Researcher: The target is a YceD family protein from Phenylobacterium sp.

Target sequence: MSDPWNRIVKLHEVSRGPLKLTLEAGGAERADIARRLDLESLSSFRAEIVAAPWLDGLELSGRFDATVEQICGVSLEPFEASVTGDIAVRIVPAGSAHAPPPEEGDLEFDADSPDAPDVIADDAVNIAEYLVEHLSLELDPFPRKPGVTFDYAPPTEGLSPFAALRKLVEPKA

Starting minibinder: QPLNVDEKTRKKMKLIMFRELRRLAKSKDPEIREEAEELLRRGLRGLDYEVVEAFFRLRRKARSR

Modeller: All structures and binding effects here are inferred by computation, not observed.

Researcher: The first trial makes Lys12Phe and Ile16Val in the binder's first helix. Lys12 touches target Asp110, Ala111 and Ser113 and salt-bridges to Asp115, while Ile16 rests on target Phe109. Is the variant stronger or weaker than its parent, the starting design?

Modeller: Much weaker, by prediction. The binder shifts, with Phe12 on target Phe109 and Val16 on Leu107 and Phe109. Losing a positive charge beside this acidic loop is a plausible cause. Neither edit is kept.

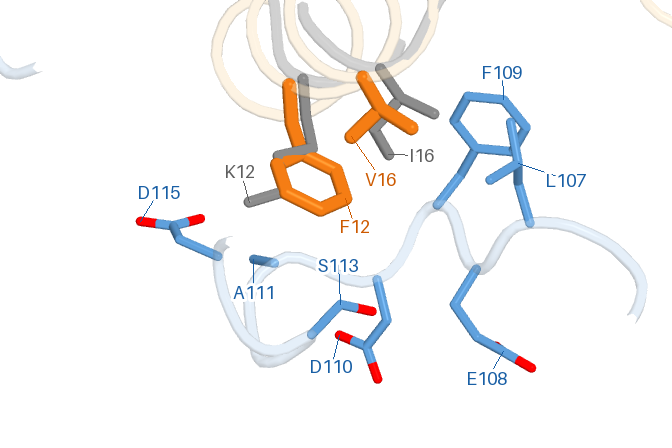
Lys12Phe and Ile16Val near target Phe109 and Asp115, with old side chains gray, new ones orange and target residues blue. The close-ups each come from a single predicted structure, whose polar contacts are dashed; only those that persist from model to model count as bonds in the text.

Researcher: Further along that helix, Glu20 lies near target Glu103, and Lys26 leans on target Ile120 and Ala121. Do Glu20Val and Lys26Asp make a better or worse binder?

Modeller: A better one, as modelled. Val20 meets target Leu107, while Asp26 only grazes Ala121. Trading charge repulsion for a hydrophobic contact probably helps, though the edits' shares can't be separated. This becomes the parent.

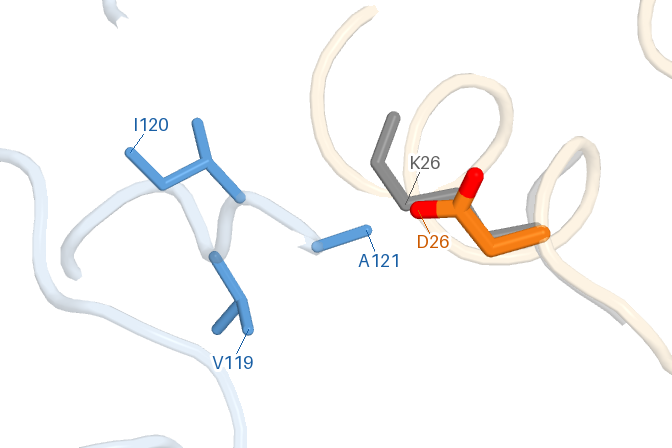
Lys26Asp beside target Ile120 and Ala121.

Researcher: Arg45, in the second helix, hydrogen-bonds to the backbone of target Arg35 and Arg36. Arg60, in the third, brushes target Val169 and Pro171. True or false: Arg45Lys with Arg60Lys weakens binding.

Modeller: False; predicted binding barely moves. Lys45 gives up those bonds but lies against target Arg36 and Asp38, and Lys60 has no lasting contact. Both arginines seem replaceable by lysine, but the parent stays.

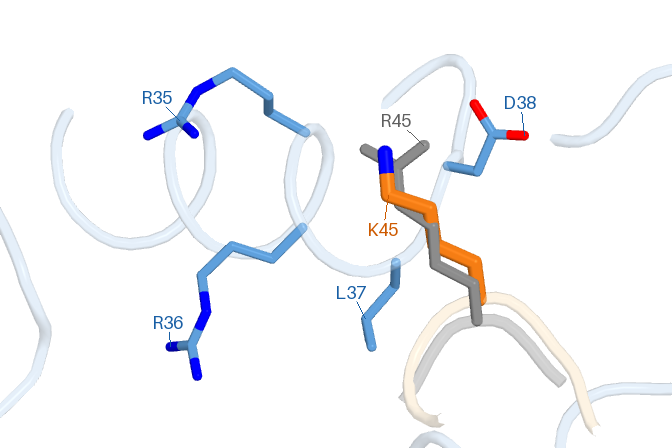
Arg45Lys with target Arg35, Arg36 and Asp38.

Researcher: In the first helix, Leu15 touches target His134 and Leu137. Arg23 hydrogen-bonds to the backbone of target Pro100 and Pro101 and touches Pro102 and Val119. What follows from Leu15Ile with Arg23Phe?

Modeller: Sharply reduced predicted binding, so both are dropped. In a shifted pose, Ile15 keeps only target Leu137 and Phe23 only Pro102. A phenyl ring cannot donate arginine's hydrogen bonds, which may explain the loss.

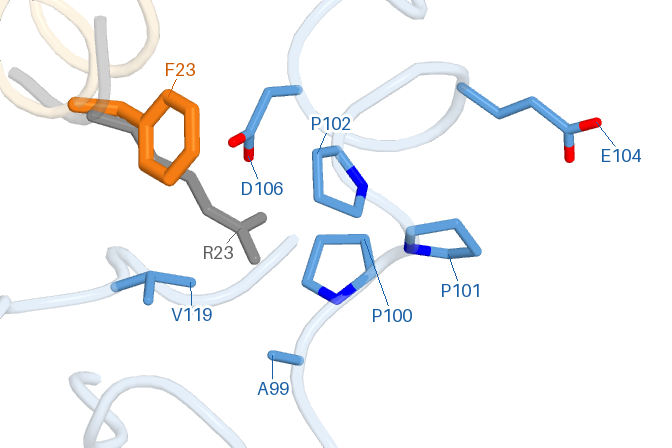
Arg23Phe by target Pro100, Pro101 and Pro102.

Researcher: Arg19, a turn before Arg23, salt-bridges to target Glu104 and touches Ala116 and Asp118. With Arg19Glu and Arg23Met, would binding get stronger?

Modeller: No, it is expected to weaken greatly, and no reliable bound arrangement emerges. The pair removes positive charges and puts a carboxylate among target acids, which probably repel it. The parent stands.

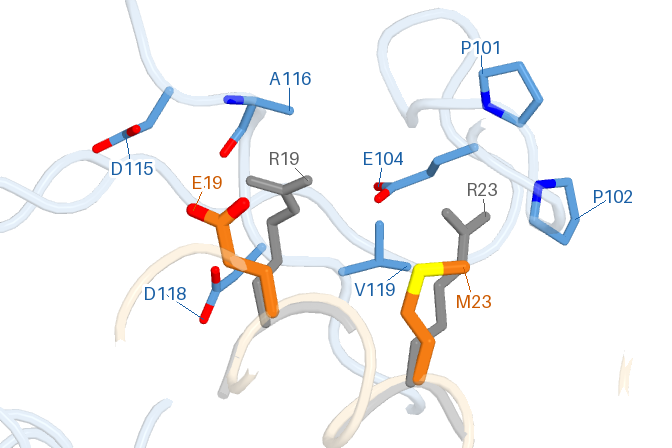
Arg19Glu and Arg23Met overlaid on the parent's pose, near target Pro102, Glu104 and Asp118.

Researcher: Asn4, in the binder's opening loop, skims target Pro161, and Ile16 now sits on target Leu107 and Phe109. Do Asn4Ile and Ile16Phe make the binder stickier?

Modeller: No, about equally sticky in the prediction, and neither is kept. Ile4 finds target Pro155 and Thr156. Phe16 retains Phe109, but binder Phe55 and Phe56 lose contacts with that patch, so gains and losses may cancel.

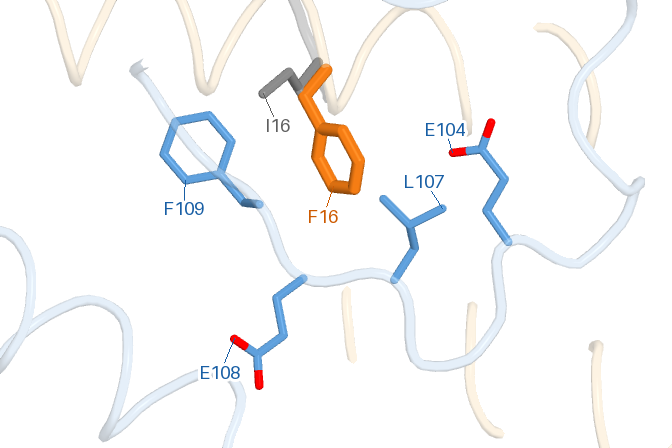
Ile16Phe against target Leu107 and Phe109.

Researcher: Leu3, in the same binder loop, touches target Pro161 and Phe162. Arg10, in the first helix, lies on target Pro141. Is the Leu3Asp, Arg10Glu variant stronger or weaker?

Modeller: Weaker, as computed. The pose changes, Asp3 loses regular contact, and Glu10 moves to target Ser160. Aspartate is a poor partner for nonpolar rings, and added negative charge probably suits this acidic target badly. Both are discarded.

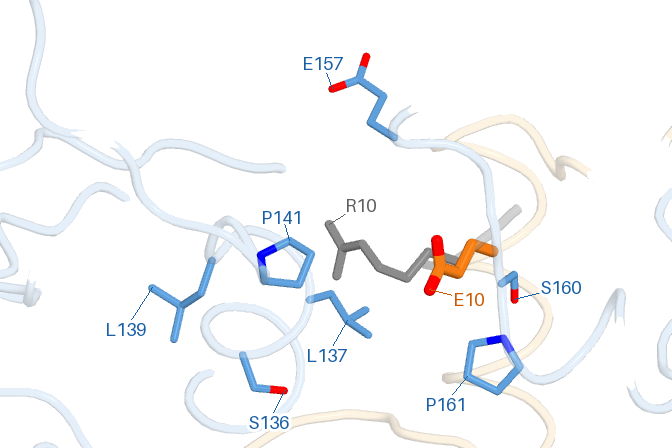
Arg10Glu with target Pro141 and Ser160.

Researcher: Leu44, in the second helix, nestles against target Leu37 and Glu133. Val52, in the third, touches target Leu165. Do Leu44Asn and Val52Leu make a better or worse binder?

Modeller: A far worse one, by prediction. Leu52 still touches target Leu165. Asn44 keeps Leu37 and its backbone bonds to Ser136, but a polar amide probably fills this spot less well than leucine. The parent remains.

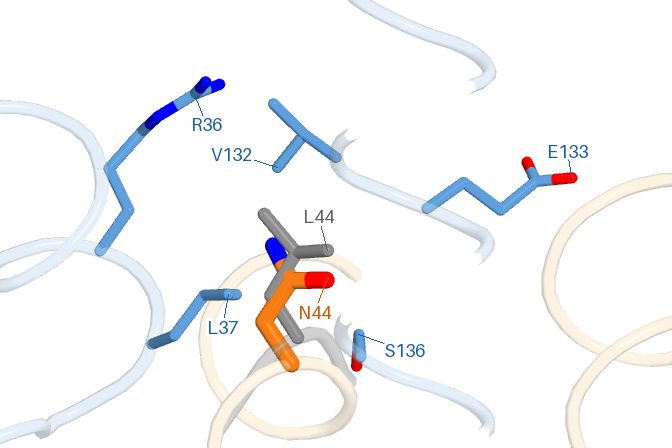
Leu44Asn among target Leu37, Glu133 and Ser136.

Researcher: Back in the first helix, Leu15 contacts target His134 and Leu137, and Phe18 lies over target Glu133. True or false: Leu15His with Phe18Arg weakens binding.

Modeller: True, predicted binding falls steeply, with no dependable docking position. Arginine might seem a good match for target Glu133, but these edits together strip nonpolar cover from the target helix, a likely cost. Neither is retained.

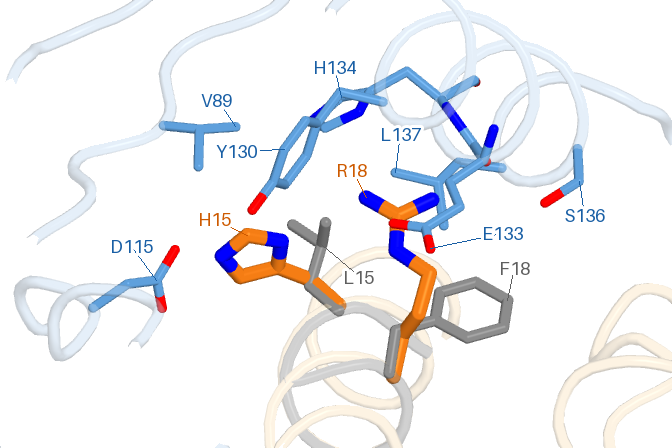
Leu15His and Phe18Arg overlaid on the parent's pose, by target Glu133, His134 and Leu137.

Researcher: Lys11, also in the first helix, touches target Leu137 and salt-bridges to Glu138. Arg23 holds the target's proline-rich loop. What is the consequence of Lys11Leu with Arg23Met?

Modeller: Greatly reduced binding is predicted, and the binder's placement is uncertain. Neither new side chain can supply the charge or the polar bonds of the old one, though either loss could dominate. The parent is unchanged.

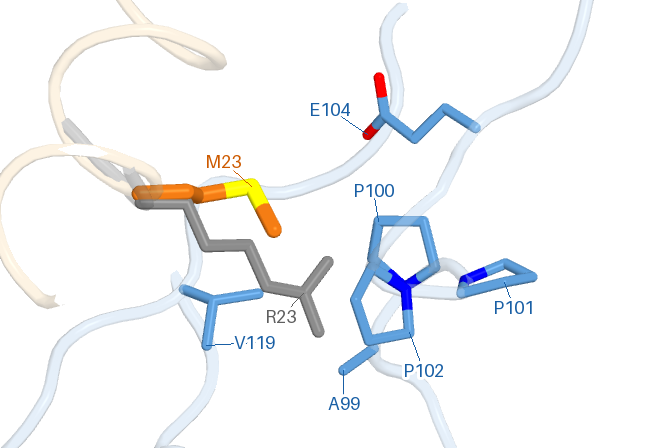
Arg23Met overlaid on the parent's pose, near target Pro100, Pro101 and Val119.

Researcher: Lys14, in the first helix, hydrogen-bonds to target Ser136 and touches Leu137. Ile16 contacts target Leu107 and Phe109. Would Lys14Met with Ile16Val strengthen binding?

Modeller: Yes, it is predicted to, and this becomes the parent. Met14 keeps target Leu137 without the hydrogen bonds, and Val16 keeps both partners. Binder Pro2 gains target Phe142, and Lys12 adds a bond to target Ser113. Methionine may suit the neighbouring leucine better, but neither edit is isolated. Valine's place here also points to Lys12Phe as the likelier problem in the first trial.

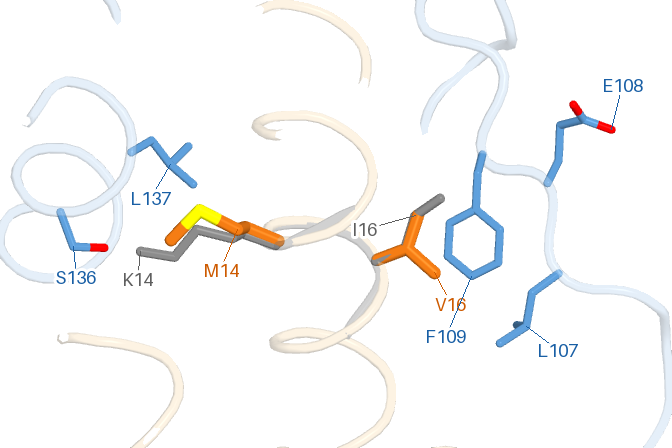
Lys14Met and Ile16Val with target Leu107, Phe109 and Leu137.

Researcher: Lys12 now bonds to target Ser113, pairs with Asp115 and touches Phe109 through Ala111. Arg45 still bonds to the backbone of target Arg35 and Arg36. Do Lys12Asp and Arg45Ile make the binder stickier?

Modeller: No, less sticky as modelled, so both go. The binder repositions, with Asp12 at target Pro114 and Val169, and Ile45 touching only Asp38. Binder Met13 and Val16 leave target Phe109. Reversing the charge beside an acidic loop plausibly drives this.

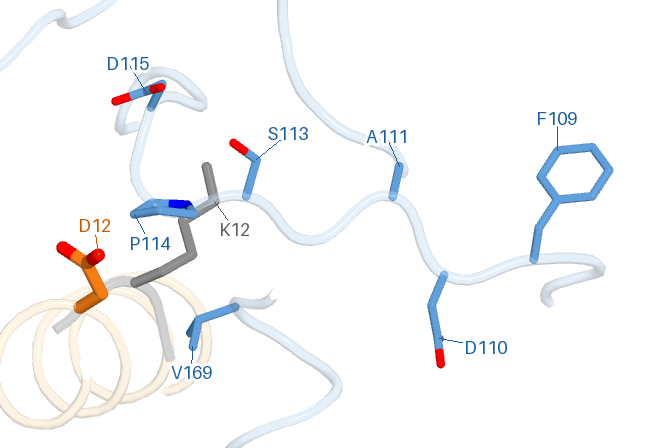
Lys12Asp near target Ser113, Pro114 and Asp115.

Researcher: Late in the first helix, Arg22 salt-bridges to target Asp118 and Glu133 and touches Tyr130, while Asp26 touches target Ala121. Is the Arg22Ile, Asp26Tyr variant stronger or weaker?

Modeller: Weaker, in the prediction. Tyr26 reaches target Ile120 and Ala121, but Ile22 hardly meets arginine's former partners. The extra packing probably cannot repay the lost salt bridges. The parent stays.

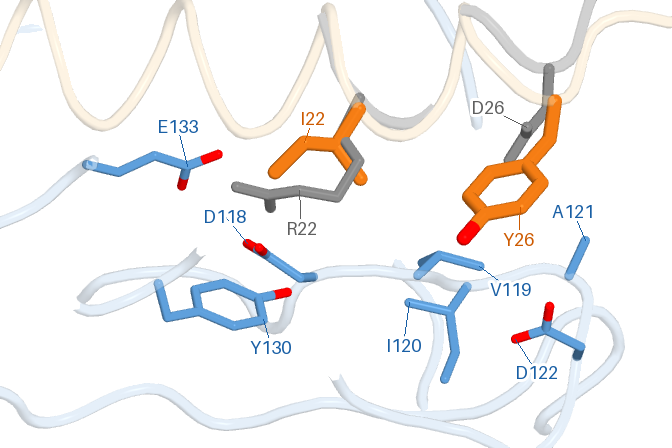
Arg22Ile and Asp26Tyr with target Asp118, Ile120, Ala121 and Glu133.

Researcher: In the third helix, Arg59 bonds to the backbone of target Gly105 and lies on Leu107, while Ala62 has no consistent partner. Do Arg59Asn and Ala62Gln make a better or worse binder?

Modeller: A worse one, as computed, and they are set aside. Asn59 only brushes target Gly105 and Leu107, and Gln62 skims Glu103. Asparagine is probably too short to do arginine's job.

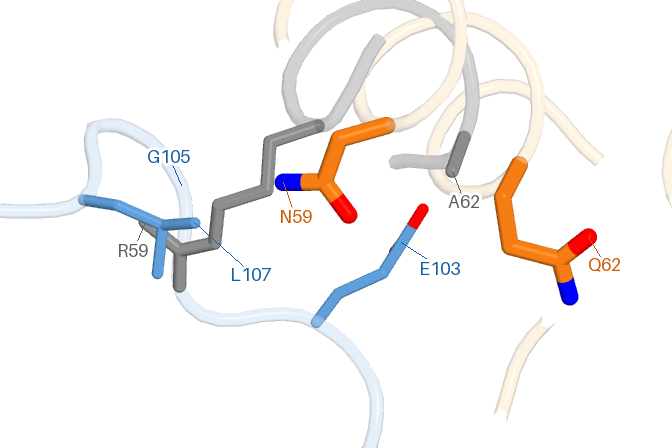
Arg59Asn and Ala62Gln by target Glu103, Gly105 and Leu107.

Researcher: Val16 sits on target Leu107 and Phe109, and Leu44 on target Leu37, Val132 and Glu133. True or false: Val16Ile with Leu44Pro weakens binding.

Modeller: True, and the predicted drop is large. In an altered pose, Ile16 keeps only target Phe109, and Pro44 touches Ser136. Earlier parents carried Ile16, so suspicion falls on proline, which lacks leucine's reach and can distort a helix. Neither is kept.

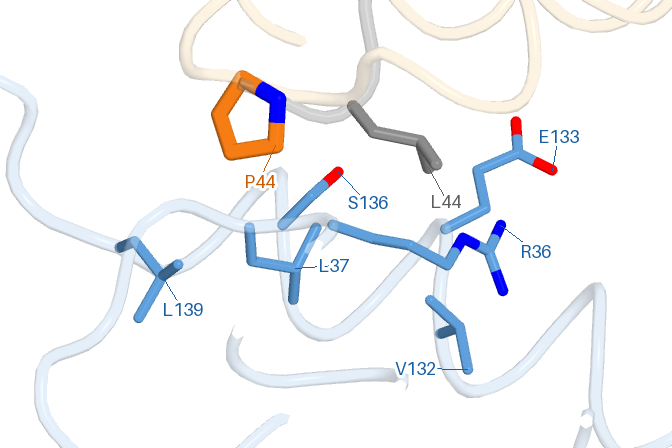
Leu44Pro near target Leu37, Val132 and Ser136.

Researcher: Arg19 now touches target Ala116 and Asp118, and Leu44 has those same partners. What do Arg19Tyr and Leu44Met do to binding?

Modeller: They greatly reduce it, by prediction, leaving no trustworthy pose. Tyrosine removes a positive charge near target acids, and methionine, though hydrophobic, differs from leucine in shape. Either could be responsible, and the parent holds.

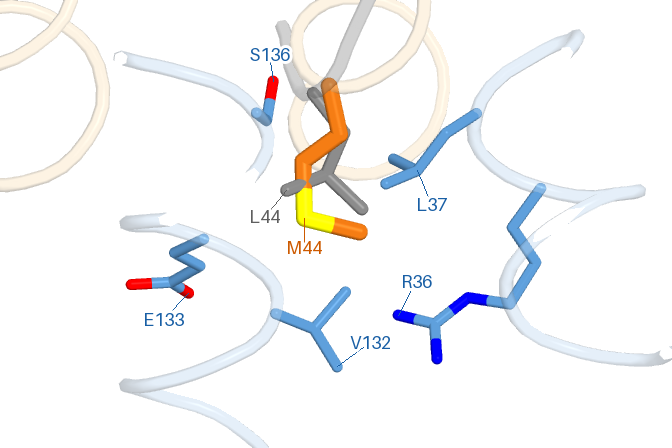
Leu44Met with target Leu37, Val132 and Glu133.

Researcher: Arg10 now bonds to the backbone of target Leu137 and touches Pro141, and Phe18 covers target Glu133. Would Arg10Ile with Phe18Trp strengthen binding?

Modeller: No, it is expected to weaken severely. The binder moves, placing Ile10 on target Phe162 and Leu165, and Trp18 on Glu133 and Leu137. These hydrophobic contacts apparently don't compensate for the original fit. Both edits are dropped.

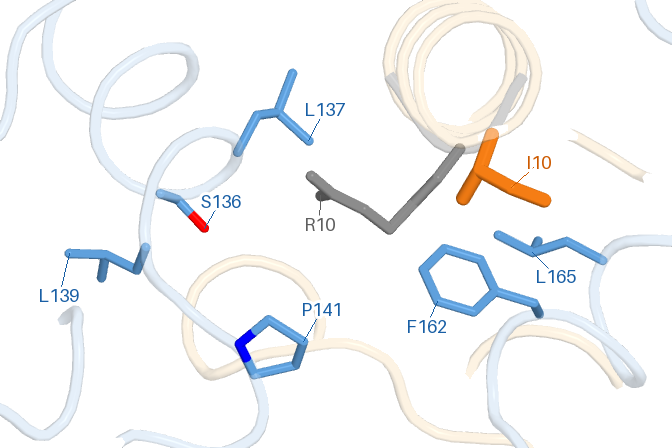
Arg10Ile with target Leu137, Pro141, Phe162 and Leu165.

Researcher: Lys11 pairs with target Glu138 and touches Leu137, while Leu44 sits against target Leu37, Val132 and Glu133. Do Lys11Ile and Leu44Ala make the binder stickier?

Modeller: No, far less sticky as predicted, with no convincing bound position. Isoleucine cannot form the salt bridge, and alanine probably leaves a gap where leucine sat. The parent is retained.

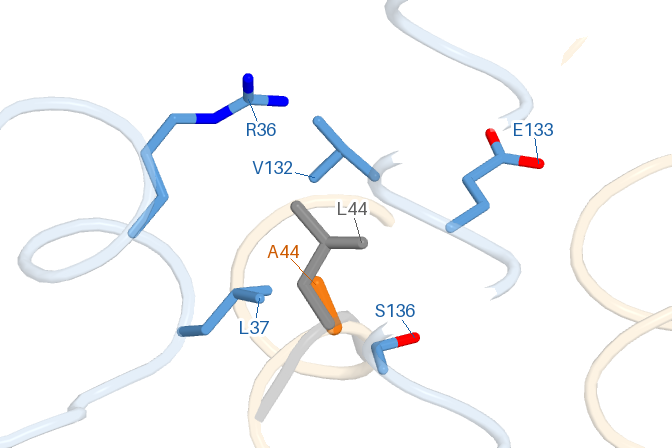
Leu44Ala overlaid on the parent's pose, near target Leu37, Val132 and Glu133.

Researcher: Take Arg10 again, at target Leu137 and Pro141, and Phe18, at target Glu133. Is the Arg10Ile, Phe18Leu variant stronger or weaker?

Modeller: Much weaker, as modelled, so neither is kept. The pose shifts, Ile10 again lands on target Phe162 and Leu165, and Leu18 touches Glu133 and Leu137. A similar result with a larger or smaller residue at binder position 18 implicates Arg10Ile, although phenylalanine may matter too.

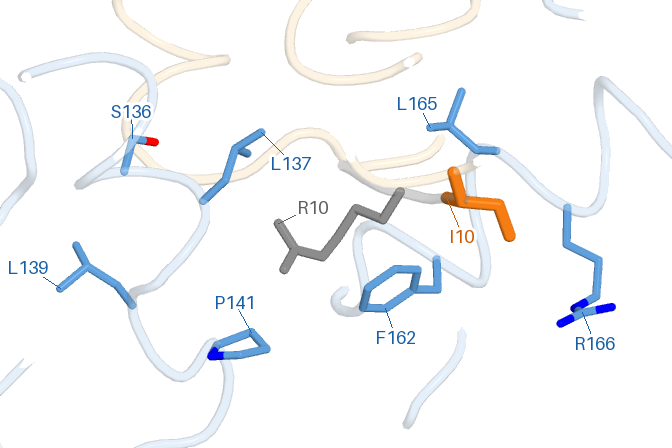
Arg10Ile among target Pro141, Phe162, Leu165 and Arg166.

Researcher: Which design is best overall?

Modeller: The one carrying Lys14Met, Ile16Val, Glu20Val and Lys26Asp. It is predicted to bind better than the start, with a confidently modelled interface.

Final sequence: QPLNVDEKTRKKMMLVMFRVLRRLADSKDPEIREEAEELLRRGLRGLDYEVVEAFFRLRRKARSR

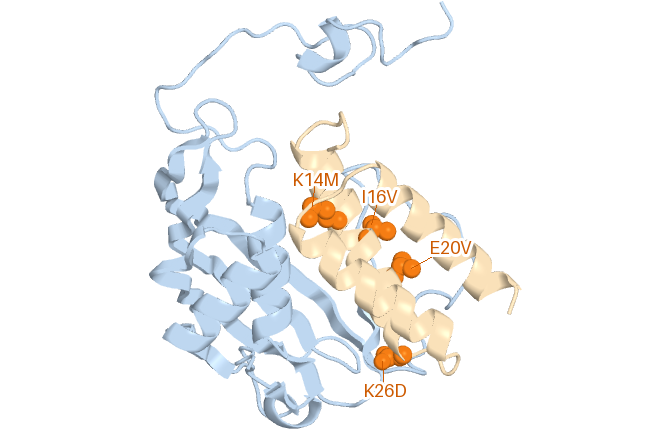
The final complex, with the target pale blue, the binder pale orange and side chains that differ from the start as orange spheres.

Researcher: What does this target want from a binder?

Modeller: The predictions favor a first helix combining long, positive side chains with hydrophobic ones, though paired edits leave individual roles inferred. Binder Lys11 pairs with target Glu138, Lys12 with Asp115, and Arg22 with Asp118 and Glu133, while Arg19 lies by Asp118. Binder Arg10, Arg23 and, from the third helix, Arg59 reach target backbone oxygens.

They also favor nonpolar cover: binder Met13, Val16, Val20, Phe55 and Phe56 over target Leu107 and Phe109, and binder Met14, Leu15 and Phe18 along the target helix bearing Glu133 and Leu137. At binder position 44 they favor leucine, since every variant replacing it fares much worse. Lysine appears acceptable at binder positions 45 and 60, and position 16 tolerates several hydrophobic shapes.

They disfavor acids facing the target's acidic loops, polar replacements on its hydrophobic patches, and trading the bonded lysines and arginines named above for short or hydrophobic side chains, even when new contacts appear.